Target, restriction endonuclease subunit S from Methanobacteriaceae (possibly one domain of it): MNNNTTTTPISFEEDKEKQELKIPEKIPKLRFTEYSGEWNEIKLEDLIIKGKAGGTPKSSNKLYYDGNIPFLSINDMTKQGKYIKKTEKLITKEGLENSSAWIVPKNSLLYSMYASVGLVGINKKELTTSQAIYSMILNDEKTTLEYMYYYLVYFKKNIHKYIETGTQGNINAKTLKKFKIKIPSKEEQEKIGDFLSEIDKKISLMIRNPLFSVVLQVMEF

Starting design, a 63-residue minibinder: LISDATDEELARENDALERAIARADENDDDLDPDSPSAFLGFSELARARRYLRVVRRERRRRQ

Structure prediction before any mutation:
Amino acid sequence: MNNNTTTTPISFEEDKEKQELKIPEKIPKLRFTEYSGEWNEIKLEDLIIKGKAGGTPKSSNKLYYDGNIPFLSINDMTKQGKYIKKTEKLITKEGLENSSAWIVPKNSLLYSMYASVGLVGINKKELTTSQAIYSMILNDEKTTLEYMYYYLVYFKKNIHKYIETGTQGNINAKTLKKFKIKIPSKEEQEKIGDFLSEIDKKISLMIRNPLFSVVLQVMEF
Amino acid sequence: LISDATDEELARENDALERAIARADENDDDLDPDSPSAFLGFSELARARRYLRVVRRERRRRQ
């Protein structure tokens, strides 16, 4: 059951208005009823305490690999989805110290810039990444990790506006930092993130949600 | 659990989800892709599609 304790089925009452006002009624009314007001627009860089691309130690130097420091690739991201818990490769302390690699703290936001642009992840342990991955330590006074994960997954629909001709669909850190993010209050972000993550958890556990089709219908109009 | 549902329950959920997704897809073309409503609608639709895949996989397993 969706735990929106103050939610009346507002969408059912608005179904009549949707039939009369086609375009405005297609704007989703999905919002927890205790929240109102406009969402803000802010650049991604203004939500980040520290953001940096990773680095790949020189691959021909075998002293840099097979150590004990996790080294994340795009392939690892494609295989694991939302939570990044392991890496295929490891690097040594020497590899870390002799490259642009850096230790990304647990619970950072990871974003792919090329190869498979727009993959988003949250690392569940400290790791390093290749140069294709931009890692972000978020400002927890302004945003939450779960909200930004879901927003950036959605944002992939908008990245074509930021891709320059001749880049083969890649973006760079300068472009990524300029992404315009729609953001509500932190309290509302927490509610949205919790709602979406709980649904994802139930789906992963193969838990039935027969009310889900009703909620989706209400959300869409 | 989905494994505990009857074939009839899964068929009803499948059909309801397919209809809801079809309606959402028809309406998505009119949304400003930069709006909060587009984000929220996309996020709900993505979960609905994922849940439908799980339902369909279980139905195929039973056949």

The site was largely helical. On the target it took in aromatic and basic residues from Y147 to K161, a mostly nonpolar stretch from I192 to F221 that included the charged D200 and R208, and loop residues such as L30 and W39. The binder lay against it with two helices and the loop between them. All structures and binding effects described here were computed, and none was measured. Each mutant was made from the best design at that point, called the parent, and compared with it.

The first mutant carried E44L, in the binder's second helix, where the glutamate had rested against target M219. The result was a predicted gain in binding. The leucine packed against target F195, V215 and V218, and this nonpolar patch probably suited a hydrocarbon side chain better than a carboxylate, which is costly to remove from water. A few contacts elsewhere lapsed, including the salt bridge from binder D28 to target K157. This mutant became the parent.

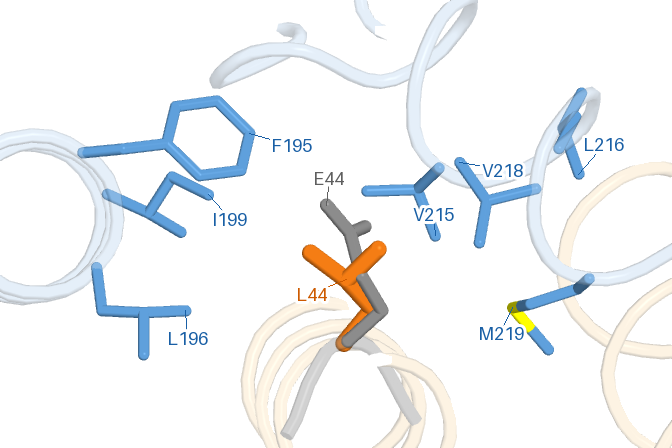
E44L, with the old side chain in gray, the new one in orange and target residues in blue, including F195, V215, V218 and M219. These views use one predicted model apiece and draw its polar contacts as dashes; the text goes by what most predictions agree on, which may be fewer bonds.

A16L enlarged an alanine in the first helix that only grazed target L216. Predicted affinity stayed about the same. The leucine reached target S213 and Q217 and the D28 salt bridge returned, while binder R50 lost its hydrogen bond to target S204. Packing against polar residues may have offered a leucine little reward, and the change was not kept.

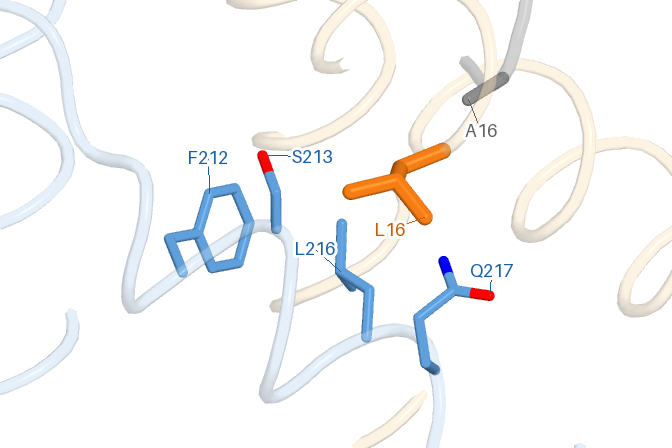
A16L beside target F212, S213, L216 and Q217.

N14Q and N27R were made together in the first helix. Binder N14 had no steady contact with the target, and N27 only brushed target E220 and F221. The calculation neither favored nor disfavored the pair. Q14 remained out of contact, and R27 made only glancing contact with target E17, E220 and F221, although the D28 salt bridge reappeared. Neither longer side chain seemed to have found a firm partner, and the parent was retained.

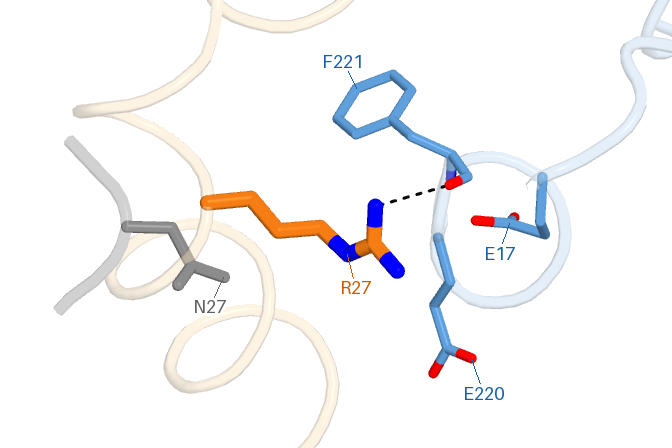
N27R near target E17, E220 and F221.

N27R was then made alone, again replacing the asparagine that skimmed target E220 and F221. By the model, this mutant was about as likely to bind as the parent. Here the arginine hydrogen-bonded to the backbone of target M219 and E220 and packed against F221. Bonds at an exposed chain end compete with water, which may be why they brought no clear benefit. The parent stayed as it was.

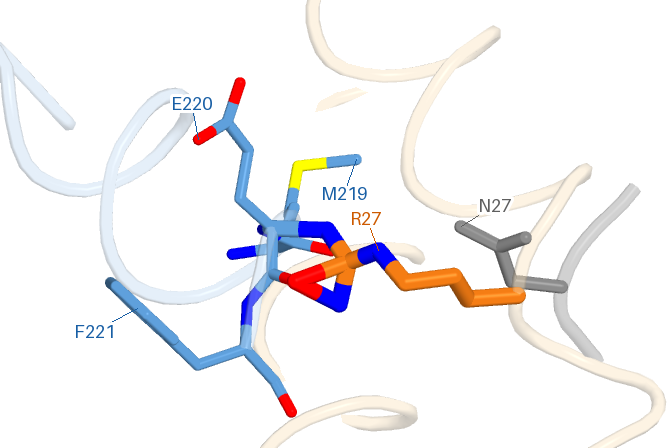
N27R with target M219, E220 and F221.

Q63R changed the binder's C-terminal residue, which had no lasting contact with the target. No real difference in binding was predicted. The arginine also stayed clear of the target, so its charge presumably had nothing to act on, and it was not adopted.

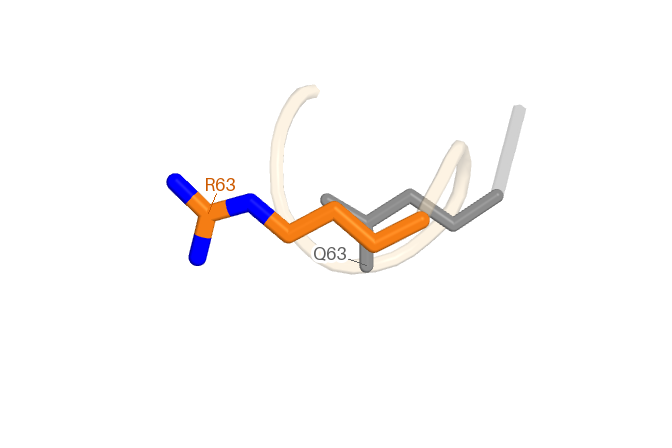
Q63R, with no target residue near enough to be drawn.

The next mutant combined E13P in the first helix with F42Y in the second. Binder E13 had formed a salt bridge with target R208, and F42 had packed against target V153 and Y154. Predicted affinity decreased. P13 made no steady contact, binder E9 stopped packing against R208, and Y42 lay against target Y154 and K157, having left V153. Proline removed a charge pair and tends to disrupt helices, while tyrosine added a hydroxyl to a nonpolar contact. Either could have been responsible, and both were discarded.

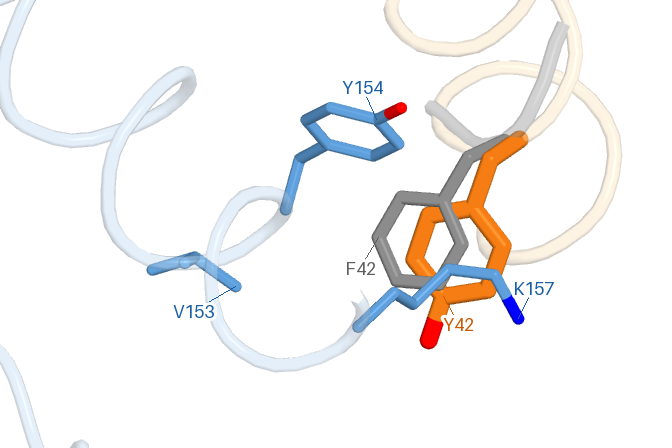
F42Y next to target V153, Y154 and K157.

R50Q and Y51F altered neighbors in the second helix. Binder R50 had made a salt bridge with target D200, a hydrogen bond to S204 and a packing contact with I203, while Y51 had lain against target I203 and F212. Together the changes were predicted to diminish binding. F51 kept the tyrosine's packing partners, but Q50 kept only I203. The loss of the arginine's polar contacts was the likelier cause, though the two changes were not separated, and neither was kept.

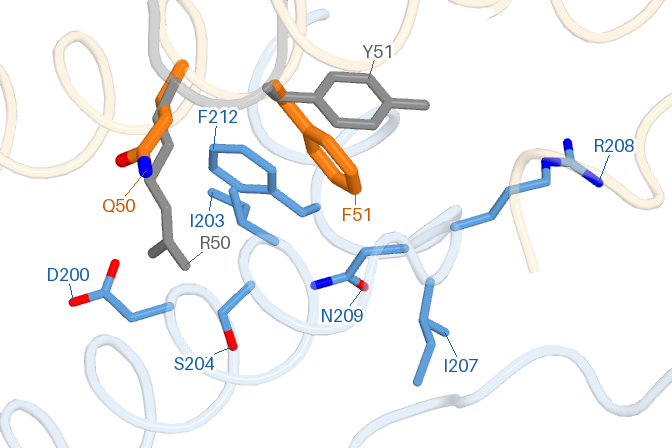
R50Q and Y51F among target residues including D200, I203, S204 and F212.

L44V shortened the binder leucine that packed against target F195, V215 and V218. The calculation disfavored it. The valine touched target L30, F195 and F212 but no longer V215 or V218, and nearby packing shifted, with binder A38, L40 and F42 losing target Y154, I192 and V153, respectively. Taken with the glutamate result, this suggested that position 44 needed reach as well as nonpolar character. Valine's branching close to the backbone also suits a helix less well. The leucine stayed.

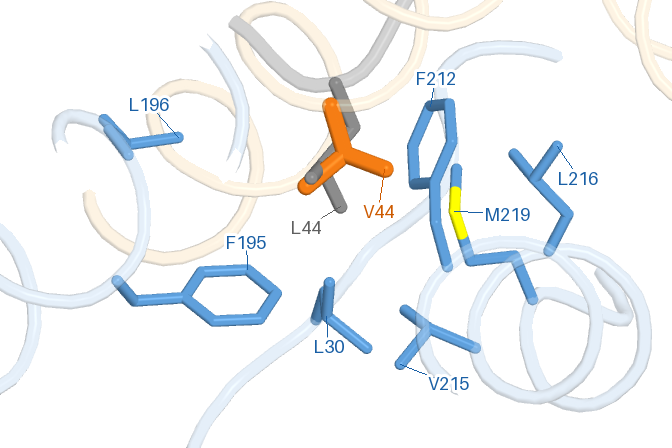
L44V amid target residues including L30, F195, F212 and V215.

E13Y was paired with R47T. Binder E13 had been salt-bridged to target R208, and R47, in the second helix, had run along target Y150, I199 and I203 while forming a salt bridge with D200. This mutant was less likely to bind, by the model. Y13 packed against R208 without a charge to pair with it, and the short T47 retained only I199. Removing both charge pairs and much of the arginine's packing plausibly explained the result, but the share of each change was unknown. The parent was unchanged.

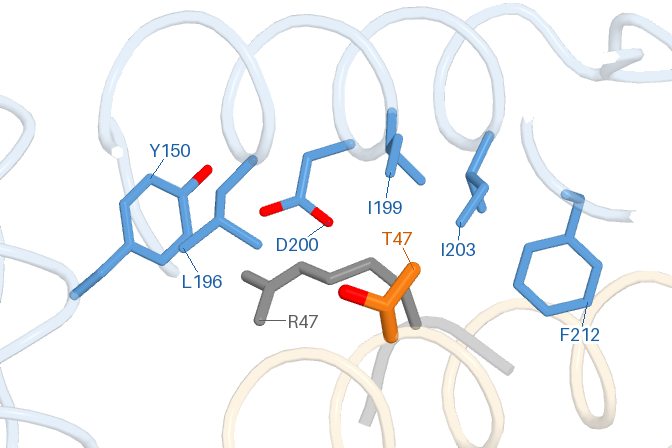
R47T with target residues including Y150, I199, D200 and I203.

L45I swapped a second-helix leucine, which lay on target M219, for its isomer. Predicted binding was essentially level with the parent's. The isoleucine packed against target F221 instead. The first helix picked up contacts with target P210, L216 and Q217, while others, including the bond from binder R50 to target S204, disappeared. These trades apparently balanced out, and the change was left behind.

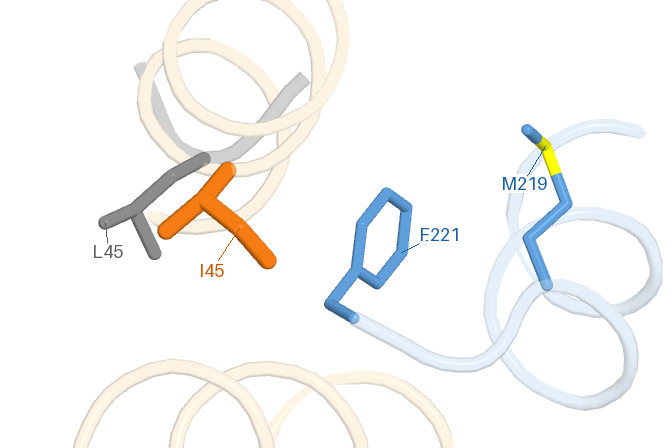
L45I near target M219 and F221.

A5L added bulk in the binder's N-terminal loop, where the alanine touched target R208. It brought neither a predicted gain nor a loss. The leucine also packed against R208, but binder E9 lost both its packing and its salt bridge with that residue. One contact may simply have displaced another, and the alanine was retained.

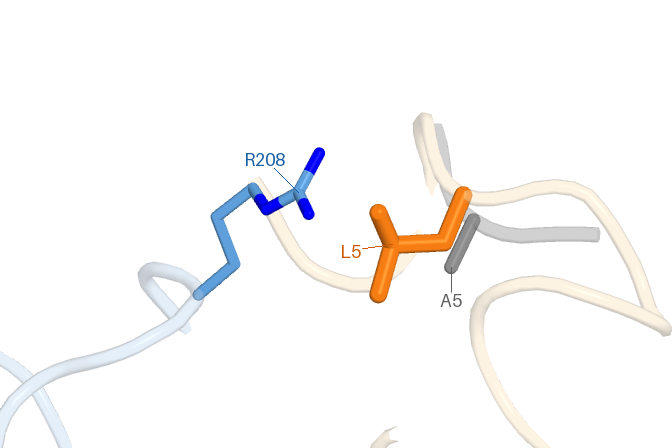
A5L against target R208.

Another mutant joined N27R with G41N. Binder N27 had only light contact with target E220 and F221, and G41, in the second helix, had no steady target contact. Predicted affinity increased. R27 hydrogen-bonded to the backbone of target V218, M219 and F221, whereas N41 made no steady contact. Binder R23 gained a bond to the backbone of target E220, D28 regained target K157 and P36 reached target K182, although L44 lost F195.

Since N27R alone had been neutral, the gain apparently required G41N, by itself or together with the arginine. Replacing a flexible glycine might have steadied the helix, but the contacts did not show how N41 contributed, and it was never tried alone. Both changes were carried forward in the new parent.

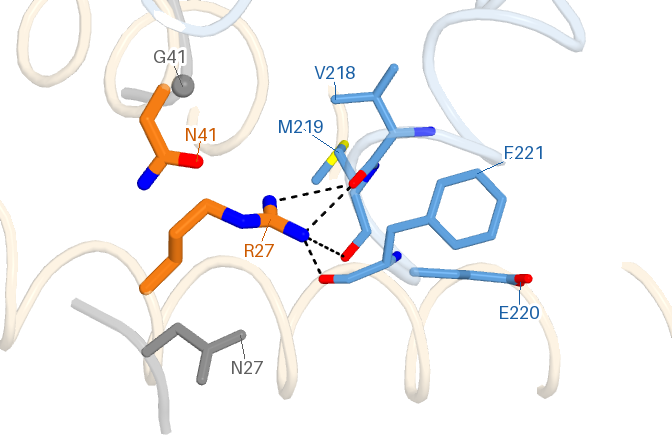
The N27R and G41N mutant, with target V218, M219, E220 and F221.

Q63R was tried on this parent, whose terminal glutamine likewise had no steady target contact. Predicted affinity hardly moved. As before, the arginine found no partner, probably because this end of the binder lay away from the interface, and it was not kept.

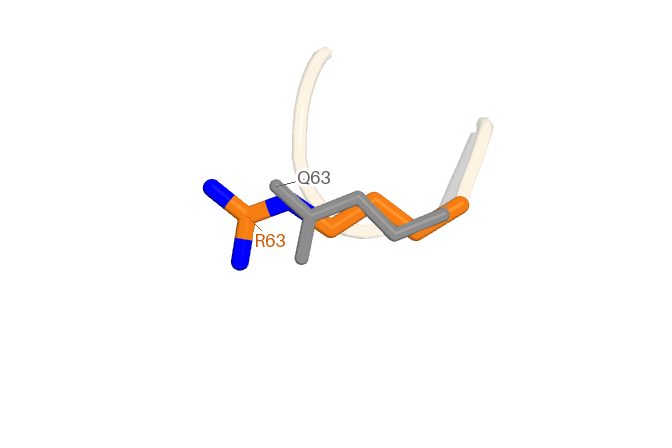
Q63R in the new parent, with no target residue close enough to show.

S35Q and S37G changed the junction of the binder's central loop and second helix. S35 had packed against target E25, and S37 had hydrogen-bonded to E25 and to the backbone of target K29. The outcome was a predicted loss. Q35 only brushed target E25, K29 and Y154, and G37 made faint contact with P28, K29 and L30. Binder P33 and D34 also lost their hydrogen bonds to target N158. Losing the serine hydroxyl and adding a flexible glycine may have loosened the junction, though the glutamine could also have contributed. Both serines stayed.

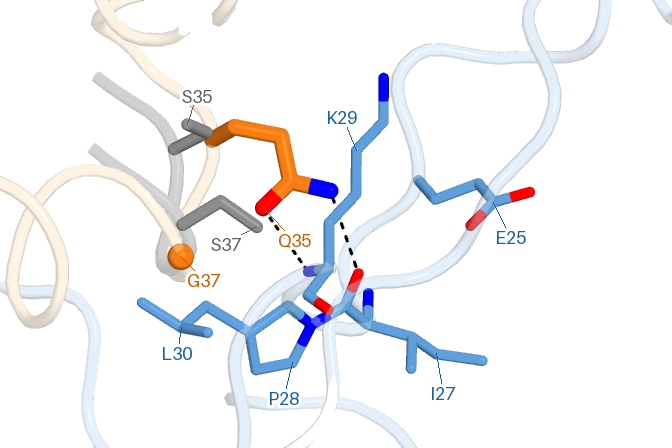
S35Q and S37G beside target E25, I27, P28, K29 and L30.

R23W and V54M put a change in each helix. Binder R23 had packed against target E220 and hydrogen-bonded to its backbone, and V54 had touched target M206. The pair was disfavored by the calculation. W23 had no steady target contact, and nearby R27 lost its bonds to the backbone of target M219 and F221. M54 kept M206 and added I203. A weaker hold on the target's C-terminal end seemed the more likely explanation, although neither change was isolated. Neither was adopted.

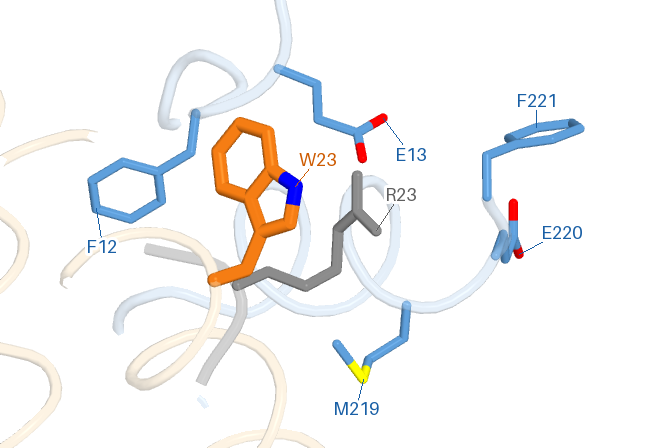
R23W with target residues including M219, E220 and F221.

S43Q and A48V enlarged two small residues in the second helix, which had packed against target L196 and M219, respectively. These changes were predicted to diminish binding. Q43 kept L196, packed against target Y150 and hydrogen-bonded to its backbone, while V48 only grazed target V215 and M219. Binder L40 lost target P28, and R47 stopped packing against D200 but gained L196. One or both larger side chains may have kept the helix from seating closely, despite the new hydrogen bond. The parent was retained.

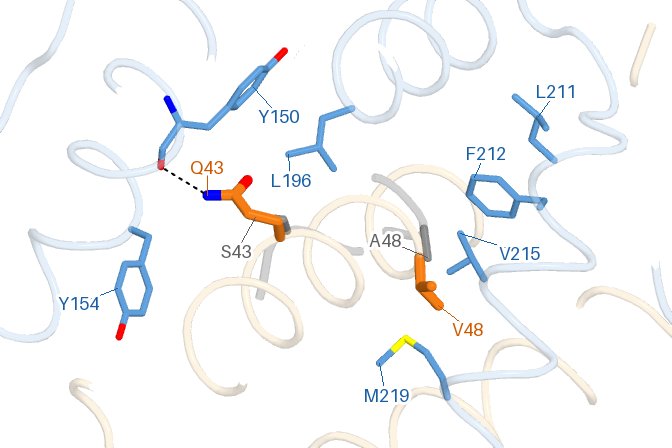
S43Q and A48V among target residues including Y150, L196, V215 and M219.

The best design overall carried N27R, G41N and E44L. It showed a large predicted gain in binding over the start, and its interface was modelled with confidence.

Final design: LISDATDEELARENDALERAIARADERDDDLDPDSPSAFLNFSLLARARRYLRVVRRERRRRQ

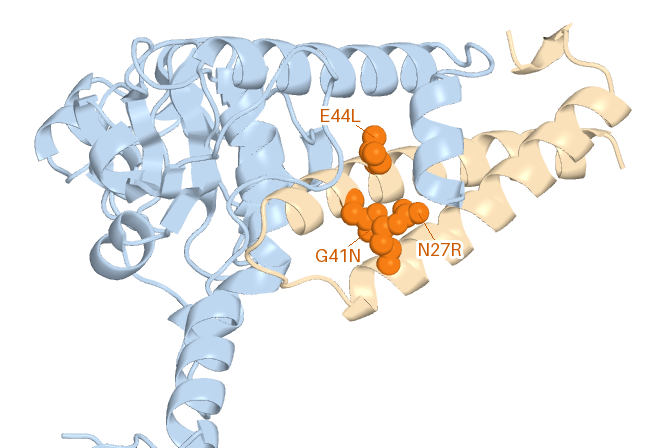
The final complex, with the target in pale blue, the binder in pale orange and the side chains that differ from the start as orange spheres.

For this target, the predictions favored a binder helix with a nonpolar face and polar contacts at its edges. Binder F39, L40 and F42 covered the surface around target W39, Y150, Y154 and I192, though F39 and L40 were never varied. The clearest preference was at binder position 44, near target V215, where leucine did better than either charged glutamate or shorter valine.

The other preferences came from paired changes and were less certain. On the binder, the calculation favored arginines at 47 and 50 facing target D200, glutamate at 13 facing target R208, and serines at 35 and 37 beside target E25. It also favored arginine at 23, and arginine at 27 together with asparagine at 41, with both arginines bonding to the target's C-terminal backbone. By the model, the things to avoid were pairs of changes that removed these polar contacts or enlarged the small residues at 43 and 48. Extra bulk at binder positions 5 and 16, isoleucine at 45 and added charge at 63 offered no predicted benefit.